Antibody Fv variants against a putative alphaproteobacterial endonuclease

The target is a putative endonuclease from Alphaproteobacteria, possibly a single domain of it.

Target sequence: MSGVVYMMSDKPRGVIYTGVTSDLESRIFDHRNALQKGYTERYRAKNLVWFETHPNIVLAIQREKSLKRYMREWKIRLIEELNPTWMDLYERINEIANAYRPHENTRKWGDYN

The site spans a strand from Trp50 to His54 and nearby helices bearing Arg63, Trp74, Glu81 and Arg92. The binder is an antibody Fv, numbered sequentially along each chain.

Starting design: VH: EVQLVESGGGLIQPGGSLRLSCAASGFNIRLFYMSWVRQAPGKGLEWVSVITDSDNTTYADSVKGRFTISRDNSKNTLYLQMSSLRAEDTAVYYCARTNGGPLAYWGQGTMVTVSS VL: DIQMTQSPFTLSASVGDRVTITCRASQSIGFALNWYQQKPGKAPKLLIYAVNLLRSGVPSRFSGSESGTDFTLTISSLQPEDFATYYCQQTYSYPFTFGQGTKVEIK

In silico complex, binder last:
């Protein structure tokens, strides 16, 4: 089972939330919806600013644990290497998923976690 | 400034051994996945190996059992130990830094020629 | 292993042409598809990651798309500096295989 490590933020060089999932599109949807339901600091980070695909979930979880221990400056460096403007990547990821699987455009595992 | 500089290439006979080095600067090698990619003369790119930030290693089948990727975080240097070399291992060897899968930074490469 | 089959192997085009290069994966790879440009004697350069995300500094004439397991790199108006060899790569599972390459030549 593949896995994805990701980072969320609220603005360039803002808060950084690190997570791991087996389904990135569904997980980011949940992050965005949680902000609509309540105002907690952990849900203020609605923009997907970085992700890393892994061939199995065990490697992804191991990487996520490492990243959570890294200094903020190192996480910023990872983000800015490929996404220096901290653009929200969710729309690009969502467009790919919807365009290529329209008949499978139903929510999957993790949609309501 | 991120830089990767490979060294250690050369001419070697079949069955021989060679160690490639990749000196990194501008970042700490321990924070990234590091890869070796090779390109035979006039041919395409072939992924060779990766080492994770937790020292897990994976190899292409064509080199498994013969090549060993390693690093020395204190020297900020990546290595590829090659043994039982064959003519088909003749290639330019690049080290590259992985960010989320993509190979965002590459060295200039070092040439390994395996010939009688 | 996931095989990446690139087409065409060689493409002749003129400055200003719209150029399309296709890469087919032997199985589903999600969005784990990258494109690289390589000029003779130089290391490859990352252009696009995650199918359609342009690396900073890459001109907007480059774009990527996907249909099922077919991935496409498009150059909307070819420039003199775009004559090079282009490679796709999947990073869904090890080994992270590359396509065979497409050489874009001046007509």
């Amino acid at each position: 089972m593949s896995g994805v490590v990701y980072m969320m933020s609220d603005k360039p060089r803002g808060v950084i939330y690190t997570g791991v999932t087996s389904d990135l599109e569904s997980r980011i949807f949940d992050h965005r919806n949680a902000l609509q339901k309540g105002y907690t600091e952990r849900y203020r980070a609605k923009n997907l600013v970085w992700f890393e695909t892994h061939p199995n979930i065990v490697l992804a979880i191991q990487r996520e644990k490492s990243l959570k221990r890294y200094m903020r400056e190192w996480k910023i460096r990872l983000i800015e290497e490929l996404n220096p403007t901290w653009m929200d990547l969710y729309e690009r990821i969502n467009e790919i998923a919807n365009a290529y699987r329209p008949h499978e455009n139903t929510r999957k595992w993790g949609d309501y976690n | 400034e991120v830089q990767l500089v490979e060294s250690g290439g050369g001419l070697i006979q079949p069955g021989g051994s060679l160690r490639l080095s990749c000196a990194a600067s501008g970042f700490n090698i321990r924070l990234f996945y590091m890869s070796w990619v090779r390109q035979a003369p006039g041919k395409g790119l072939e992924w060779v190996s990766v080492i994770t930030d937790s020292d897990n290693t994976t190899y292409a089948d064509s080199v498994k059992g013969r090549f060993t990727i390693s690093r020395d975080n204190s020297k900020n240097t990546l290595y590829l130990q090659m043994s039982s070399l064959r003519a088909e291992d003749t290639a330019v060897y690049y080290c590259a830094r992985t960010n989320g899968g993509p190979l965002a930074y590459w060295g200039q490469g070092t040439m390994v020629t395996v010939s009688s | 292993d996931i095989q990446m089959t690139q087409s065409p192997f060689t493409l002749s085009a003129s400055v200003g042409d719209r150029v399309t290069i296709t890469c087919r994966a032997s199985q589903s790879i999600g969005f784990a598809l990258n494109w690289y440009q390589q000029k003779p004697g130089k290391a490859p350069k990352l252009l696009i990651y995650a199918v359609n995300l342009l690396r900073s500094g890459v001109p907007s004439r480059f774009s990527g798309s996907e249909s099922g397991t077919d991935f496409t790199l498009t150059i909307s108006s070819l420039q003199p500096e775009d004559f090079a060899t282009y490679y796709c790569q999947q990073t869904y599972s090890y080994p992270f295989t590359f396509g065979q390459g497409t050489k874009v030549e001046i007509k």

All structures and binding outcomes here come from prediction, and none is measured. Each variant is compared with the parent sequence, the best design up to that point.

1. Heavy-chain Asn99 changes to Tyr, with light-chain Asn52 to Leu, Tyr94 to Phe and Phe96 to Leu. Asn99 hydrogen-bonds to target Trp50 and Leu78, Asn52 and Tyr94 touch target Ile96 and Pro55 respectively, and Phe96 lacks steady contact. With these changes, the binder is predicted to hold the target more firmly, and becomes the parent. Tyr99 finds no steady partner here, but Leu52 packs on target Arg92 and Ile96, and Phe94 adds target Leu59. Extra nonpolar packing may explain the gain.

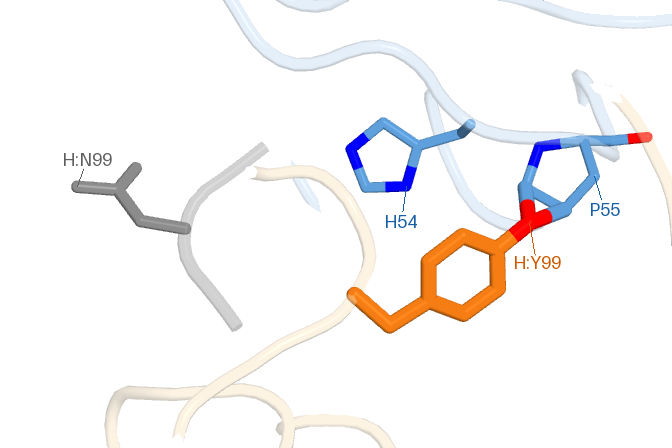
Heavy-chain Asn99 to Tyr near target His54 and Pro55, with the old binder overlaid on the new pose (old side chain gray, new orange, target blue). These views use one predicted model apiece and draw its polar contacts as dashes; the description keeps to bonds found in a majority of the models.

2. Heavy-chain Leu31 changes to Pro, Gly100 to Glu and Tyr105 to Lys, with light-chain Tyr92 to Leu. Leu31's backbone bonds to target Arg63 and Tyr70, Gly100 and Tyr105 graze target Glu52 and Glu81 respectively, and Tyr92 packs on target Ser2. The model suggests lower affinity, so the parent stays. Pro31 loses the Tyr70 bond, Glu100 presses against the similarly charged Glu52, and Leu92 only skims Ser2. Any could contribute.

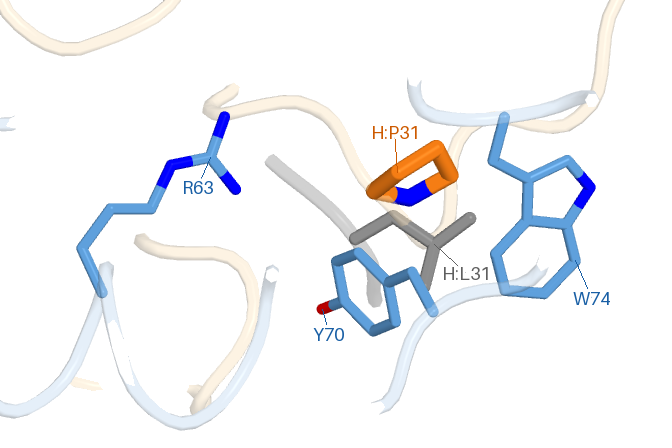
Heavy-chain Leu31 to Pro beside target Arg63, Tyr70 and Trp74.

3. In the light chain, Ala32 changes to Ser and Tyr92 to Phe. The old residues graze target Thr53 and pack on target Ser2, respectively. The pair appears favorable to predicted binding and is carried forward. The contacts stay the same and do not explain why.

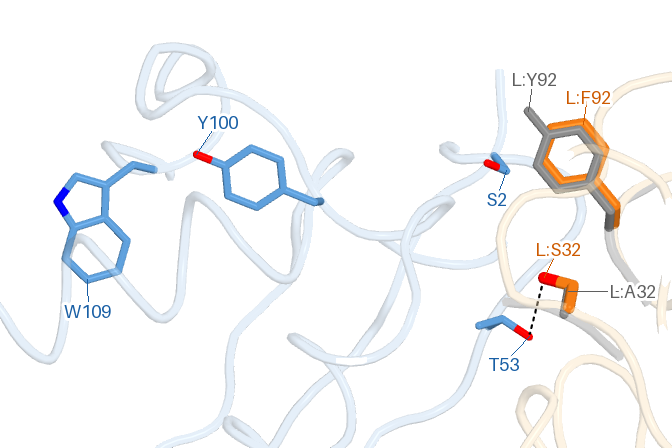
Light-chain Tyr92 to Phe and Ala32 to Ser near target Ser2 and Thr53.

4. Heavy-chain Arg30 changes to Phe, Tyr33 to His and Ser54 to Ala. Tyr33 packs on target His54 and bonds to the backbone of target Leu59; the others make glancing contacts. The binder ends up binding worse in the model, and the changes are dropped. His33 trades that bond for packing on target Arg63, while Phe30 and Ala54 remain peripheral. No single cause stands out.

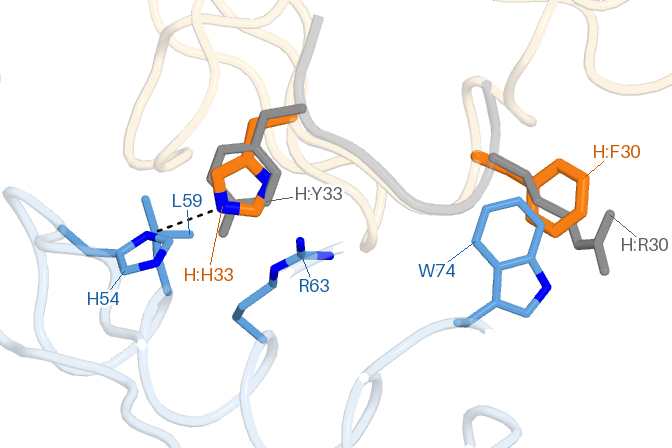
Heavy-chain Tyr33 to His and Arg30 to Phe near target His54, Leu59, Arg63 and Trp74.

5. Heavy-chain Gly26 changes to Ala and Asp53 to Glu. Gly26's backbone bonds to target Arg77, while Asp53 forms a salt bridge with target Arg63 and bonds to target Ser66 and Tyr70. In the computational screen, the pair is predicted to weaken binding and is discarded. The Arg77 and Tyr70 bonds disappear, although the salt bridge survives. The longer acid may fit this polar cluster less well.

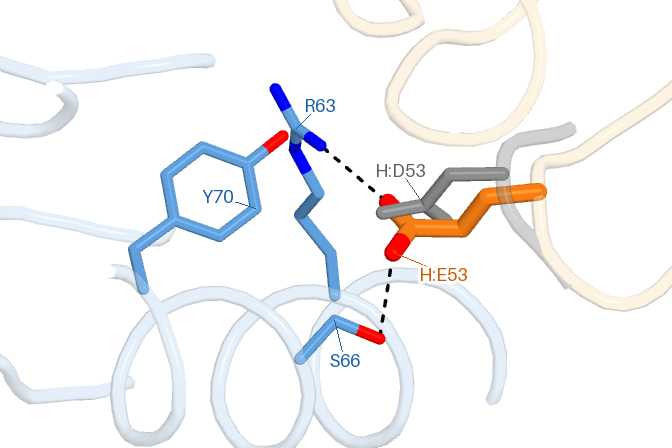
Heavy-chain Asp53 to Glu beside target Arg63, Ser66 and Tyr70.

6. Heavy-chain Tyr33 changes to Leu, Asn56 to Thr and Thr98 to Ala. Tyr33 contacts target His54 and Leu59, Asn56 packs on Leu59 and bonds to target Gln62, and Thr98 has no steady partner. This variant holds the target more firmly in the model and becomes the parent. Thr56 preserves its predecessor's contacts. Leu33 packs on target His54 and Arg63, as His33 did, so its nonpolar character may matter more than which residues it reaches.

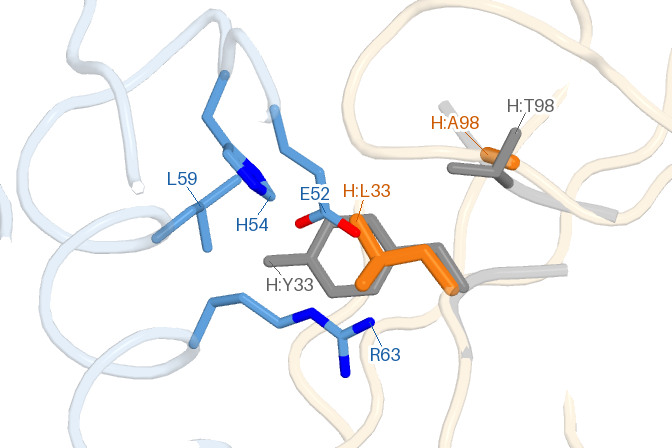
Heavy-chain Tyr33 to Leu and Thr98 to Ala near target Glu52, His54, Leu59 and Arg63.

7. Heavy-chain Thr56, which touches target Leu59 and bonds to target Gln62, changes to Pro. Light-chain Ile29, without steady contact, changes to Leu. The model suggests much lower affinity, and the parent stands. Pro56 keeps the packing but loses the hydrogen bond, and heavy-chain Arg97 comes close to target Arg77. The missing bond and charge repulsion are plausible costs.

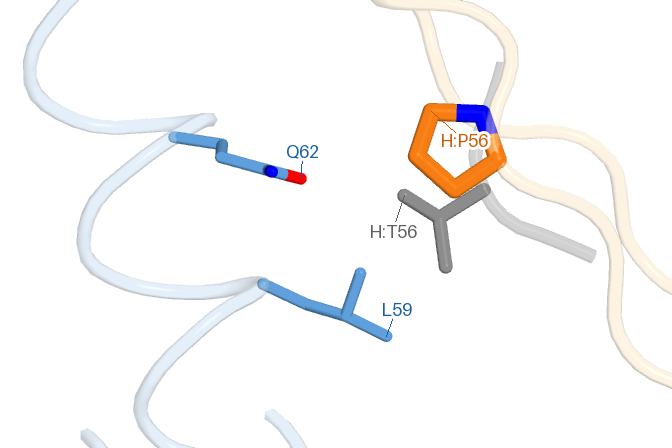
Heavy-chain Thr56 to Pro beside target Leu59 and Gln62.

8. Heavy-chain Phe27 changes to Trp and Gly100 to Gln, with light-chain Thr91 to Leu and Phe92 to Gln. Phe27 brushes target Arg77, Gly100 and Thr91 skim the target strand, and Phe92 packs on target Ser2. The set seems strongly unfavorable to predicted binding and is dropped. Trp27 packs on Arg77, Gln100 on target Glu52, and Gln92 bonds to Ser2. However, heavy-chain Gly26 loses Arg77 and heavy-chain Tyr99 loses target Glu81, suggesting that the added bulk displaces neighbors.

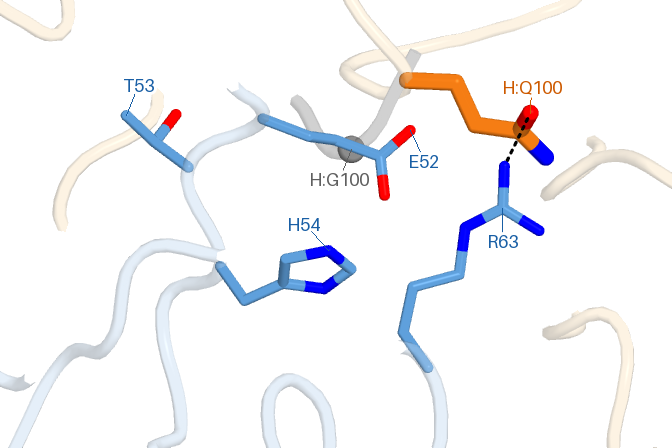
Heavy-chain Gly100 to Gln near target Glu52, Thr53 and His54.

9. Light-chain Phe31 changes to Ile, Leu52 to Asn and Phe92 to Tyr. Phe31 packs on target Leu24, Phe51, Thr53 and Ile96, Leu52 on target Arg92 and Ile96, and Phe92 on target Ser2. The binder ends up with far worse predicted binding, so the parent stays. Ile31 misses Leu24, and Asn52 loses Ile96 and a backbone bond to Arg92, while Tyr92 keeps Ser2. Poorer coverage of the hydrophobic patch is a likely cause.

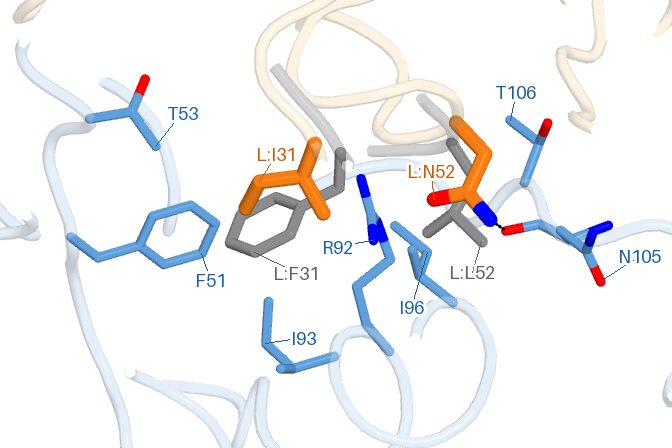
Light-chain Phe31 to Ile and Leu52 to Asn near target Phe51, Thr53, Arg92 and Ile96.

10. Heavy-chain Ser54 changes to Val and Thr57 to Ile, with light-chain Thr91 to Asp. Ser54 grazes target Gln62 and Ser66, Thr57 lacks steady contact, and Thr91 skims target Thr53 to Pro55. The screen predicts stronger binding, and this variant becomes the parent. Val54 packs on Gln62, Asp91 hydrogen-bonds to Thr53, and heavy-chain Asp53 regains its Ser66 bond. Turning glancing contacts into steady ones probably helps.

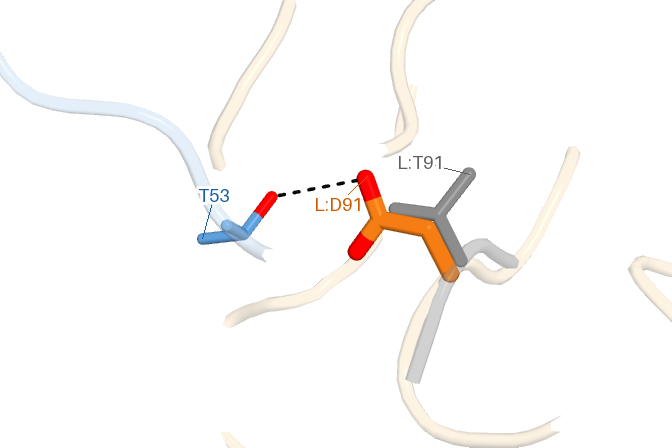
Light-chain Thr91 to Asp beside target Thr53.

11. Heavy-chain Gly101 changes to Tyr and light-chain Leu52 to Lys. Gly101 bonds backbone to backbone with target Thr53, and Leu52 rests on target Arg92 and Ile96. The modelled binder holds the target much less firmly and is set aside. Tyr101 packs along target Thr53 to Pro55 and bonds to His54, but forfeits the backbone pairing. Lys52 leaves Ile96 and only grazes Arg92, which may repel it.

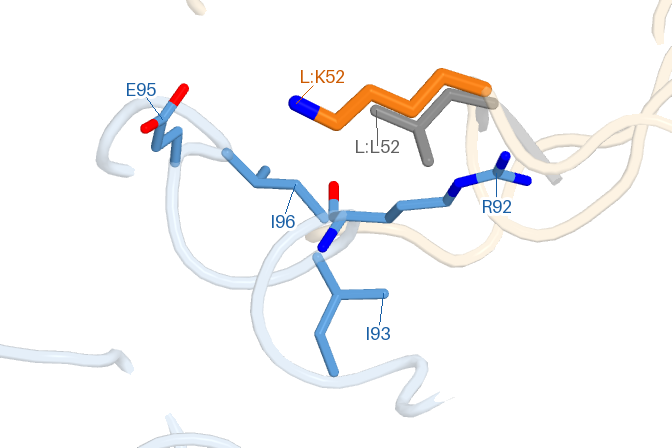
Light-chain Leu52 to Lys near target Arg92, Glu95 and Ile96.

12. Heavy-chain Arg30 changes to Ile, with light-chain Gly30 to Val, Tyr49 to Trp and Leu53 to Trp. Arg30 and Tyr49 graze the target, Gly30's backbone bonds to target Asn98, and Leu53 packs on target Phe51 and Arg92. The model suggests far lower affinity, and nothing is kept. The tryptophans add packing around Phe51, but light-chain bonds to Asn98 and Arg92 vanish. Larger side chains may push these loops out of position.

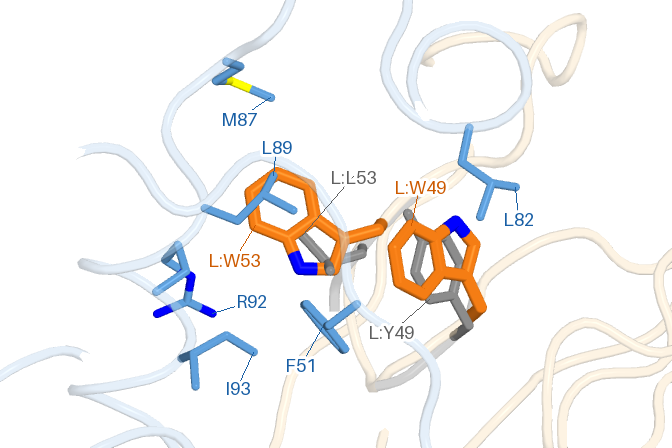
Light-chain Leu53 to Trp and Tyr49 to Trp near target Phe51, Leu82, Met87, Leu89 and Arg92.

13. Heavy-chain Val54 changes to Asn and Thr56 to Trp, with light-chain Tyr49 to Leu. Val54 packs on target Gln62, Thr56 bonds to it, and Tyr49 brushes target Leu82. The combination appears unfavorable to predicted binding and is dropped. Asn54 bonds to target Ser66, Trp56 packs on target Leu59, and Leu49 on Leu82, which apparently cannot compensate for abandoning Gln62.

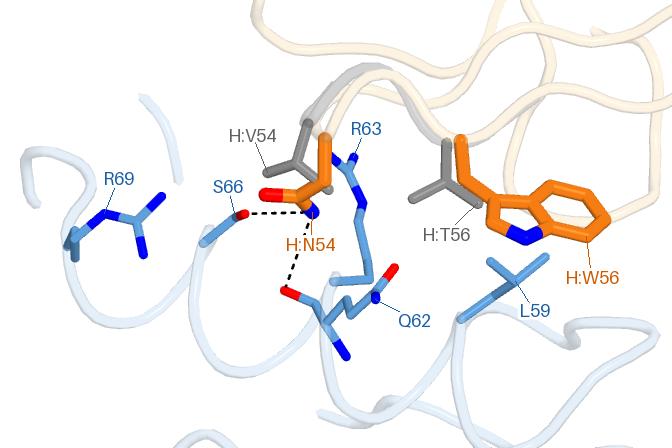
Heavy-chain Val54 to Asn and Thr56 to Trp near target Leu59, Gln62 and Ser66.

14. Heavy-chain Tyr105 changes to Leu, with light-chain Gly30 to Pro, Leu53 to Lys and Asp91 to Glu. In order, the old residues graze target Glu81, bond to Asn98, pack on Phe51 and Arg92, and bond to Thr53. Predicted binding ends up far worse, and the parent stays. The model cannot place this variant reliably, so its contacts are unknown. Proline's constrained backbone and a lysine near Arg92 are possible liabilities.

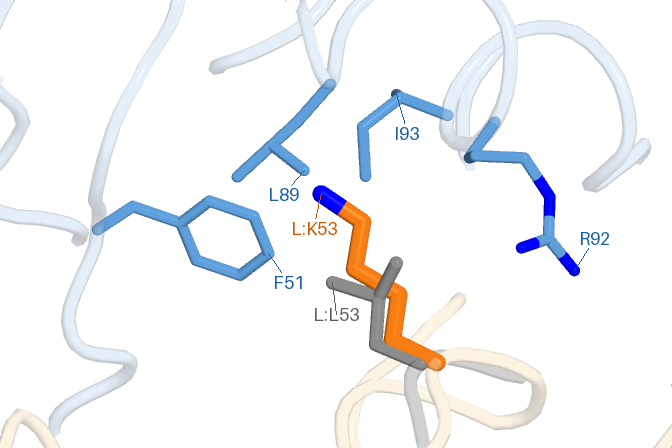
Light-chain Leu53 to Lys, overlaid on the parent's pose, near target Phe51, Leu89 and Arg92.

15. Heavy-chain Tyr99 changes to Val, with light-chain Arg55 to Gly and Phe92 to Ile. Tyr99 now packs on target Leu78, Glu81 and Leu82 and bonds to Glu81; Arg55 grazes Leu82, and Phe92 packs on target Ser2. The screen predicts much weaker binding, and the set is discarded. Val99 and Gly55 have no steady contact, and Ile92 only skims Ser2. Valine is probably too short to reach the helix.

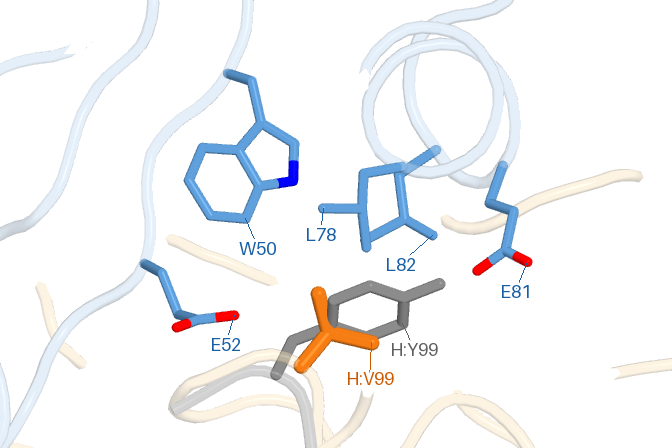
Heavy-chain Tyr99 to Val near target Leu78, Glu81 and Leu82.

16. Heavy-chain Phe32 changes to Leu and Tyr99 to Leu, with light-chain Phe92 to Pro and Ser93 to Asn. Phe32 and Tyr99 share target Leu78, Phe92 touches target Ser2, and Ser93 grazes target Pro55. The binder is predicted to hold on far less firmly, so the parent stands. Leu99 still packs on target Glu81 and Leu82 but makes no hydrogen bond, and Pro92 and Asn93 only brush the surface. Neither leucine packs on Leu78, suggesting a need for the rings' reach.

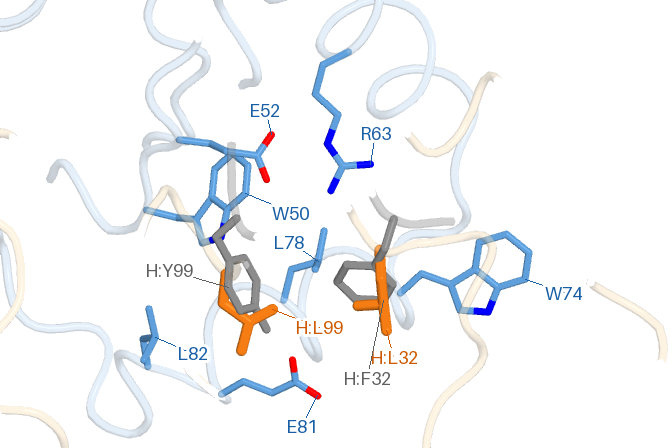
Heavy-chain Tyr99 to Leu and Phe32 to Leu near target Leu78, Glu81 and Leu82.

17. Heavy-chain Leu31 changes to Phe, with light-chain Phe31 to Asn and Ser32 to Thr. Leu31 packs on target Tyr70 and Trp74, Phe31 covers the patch around target Phe51, and Ser32 grazes target Thr53. The model suggests much lower affinity, and the changes are dropped. Heavy-chain Phe31 preserves the old contacts, but light-chain Asn31 leaves the patch, Thr32 loses touch, and the pose shifts. Losing a hydrophobic anchor is the likeliest explanation.

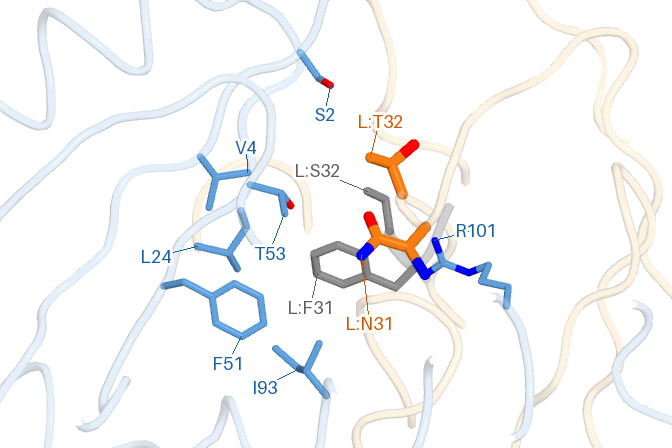
Light-chain Phe31 to Asn and Ser32 to Thr near target Leu24, Phe51, Thr53 and Arg101.

The best design is variant 10, which also carries the changes from variants 1, 3 and 6. It is predicted to bind far better than the starting design, with a confidently modelled interface.

Final design: VH: EVQLVESGGGLIQPGGSLRLSCAASGFNIRLFLMSWVRQAPGKGLEWVSVITDVDTITYADSVKGRFTISRDNSKNTLYLQMSSLRAEDTAVYYCARAYGGPLAYWGQGTMVTVSS VL: DIQMTQSPFTLSASVGDRVTITCRASQSIGFSLNWYQQKPGKAPKLLIYAVLLLRSGVPSRFSGSESGTDFTLTISSLQPEDFATYYCQQDFSFPLTFGQGTKVEIK

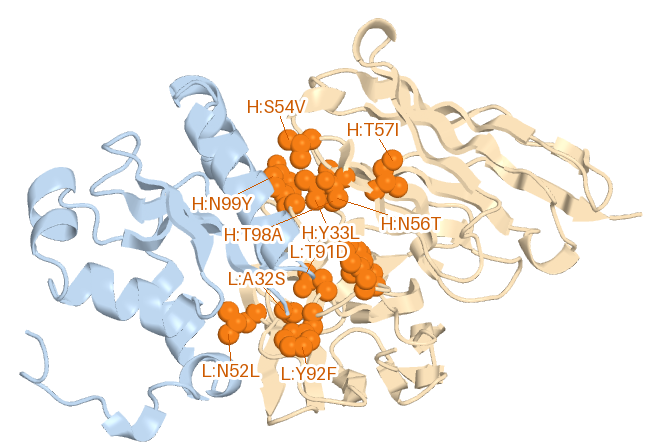
The final complex, with the target pale blue, the binder pale orange and side chains that differ from the start as orange spheres.

Because changes come in groups, preferences at individual positions are inferences. In the light chain, the predictions favor Phe31 and Leu52 over the hydrophobic patch around target Phe51 and Ile96, Phe92 against target Ser2, and Asp91 bonding to target Thr53.

In the heavy chain, they favor aromatic Phe32 and Tyr99 against the target helix bearing Leu78 and Glu81, nonpolar Leu33 on target His54, and a short acid, Asp53, at target Arg63. Target Gln62 suits compact Val54 beside hydrogen-bonding Thr56.

The predictions disfavor replacing the glycines at heavy-chain 26, 100 and 101 or light-chain 30, putting proline in the contact loops, and placing lysine near target Arg92. Added bulk that costs existing hydrogen bonds also fares poorly.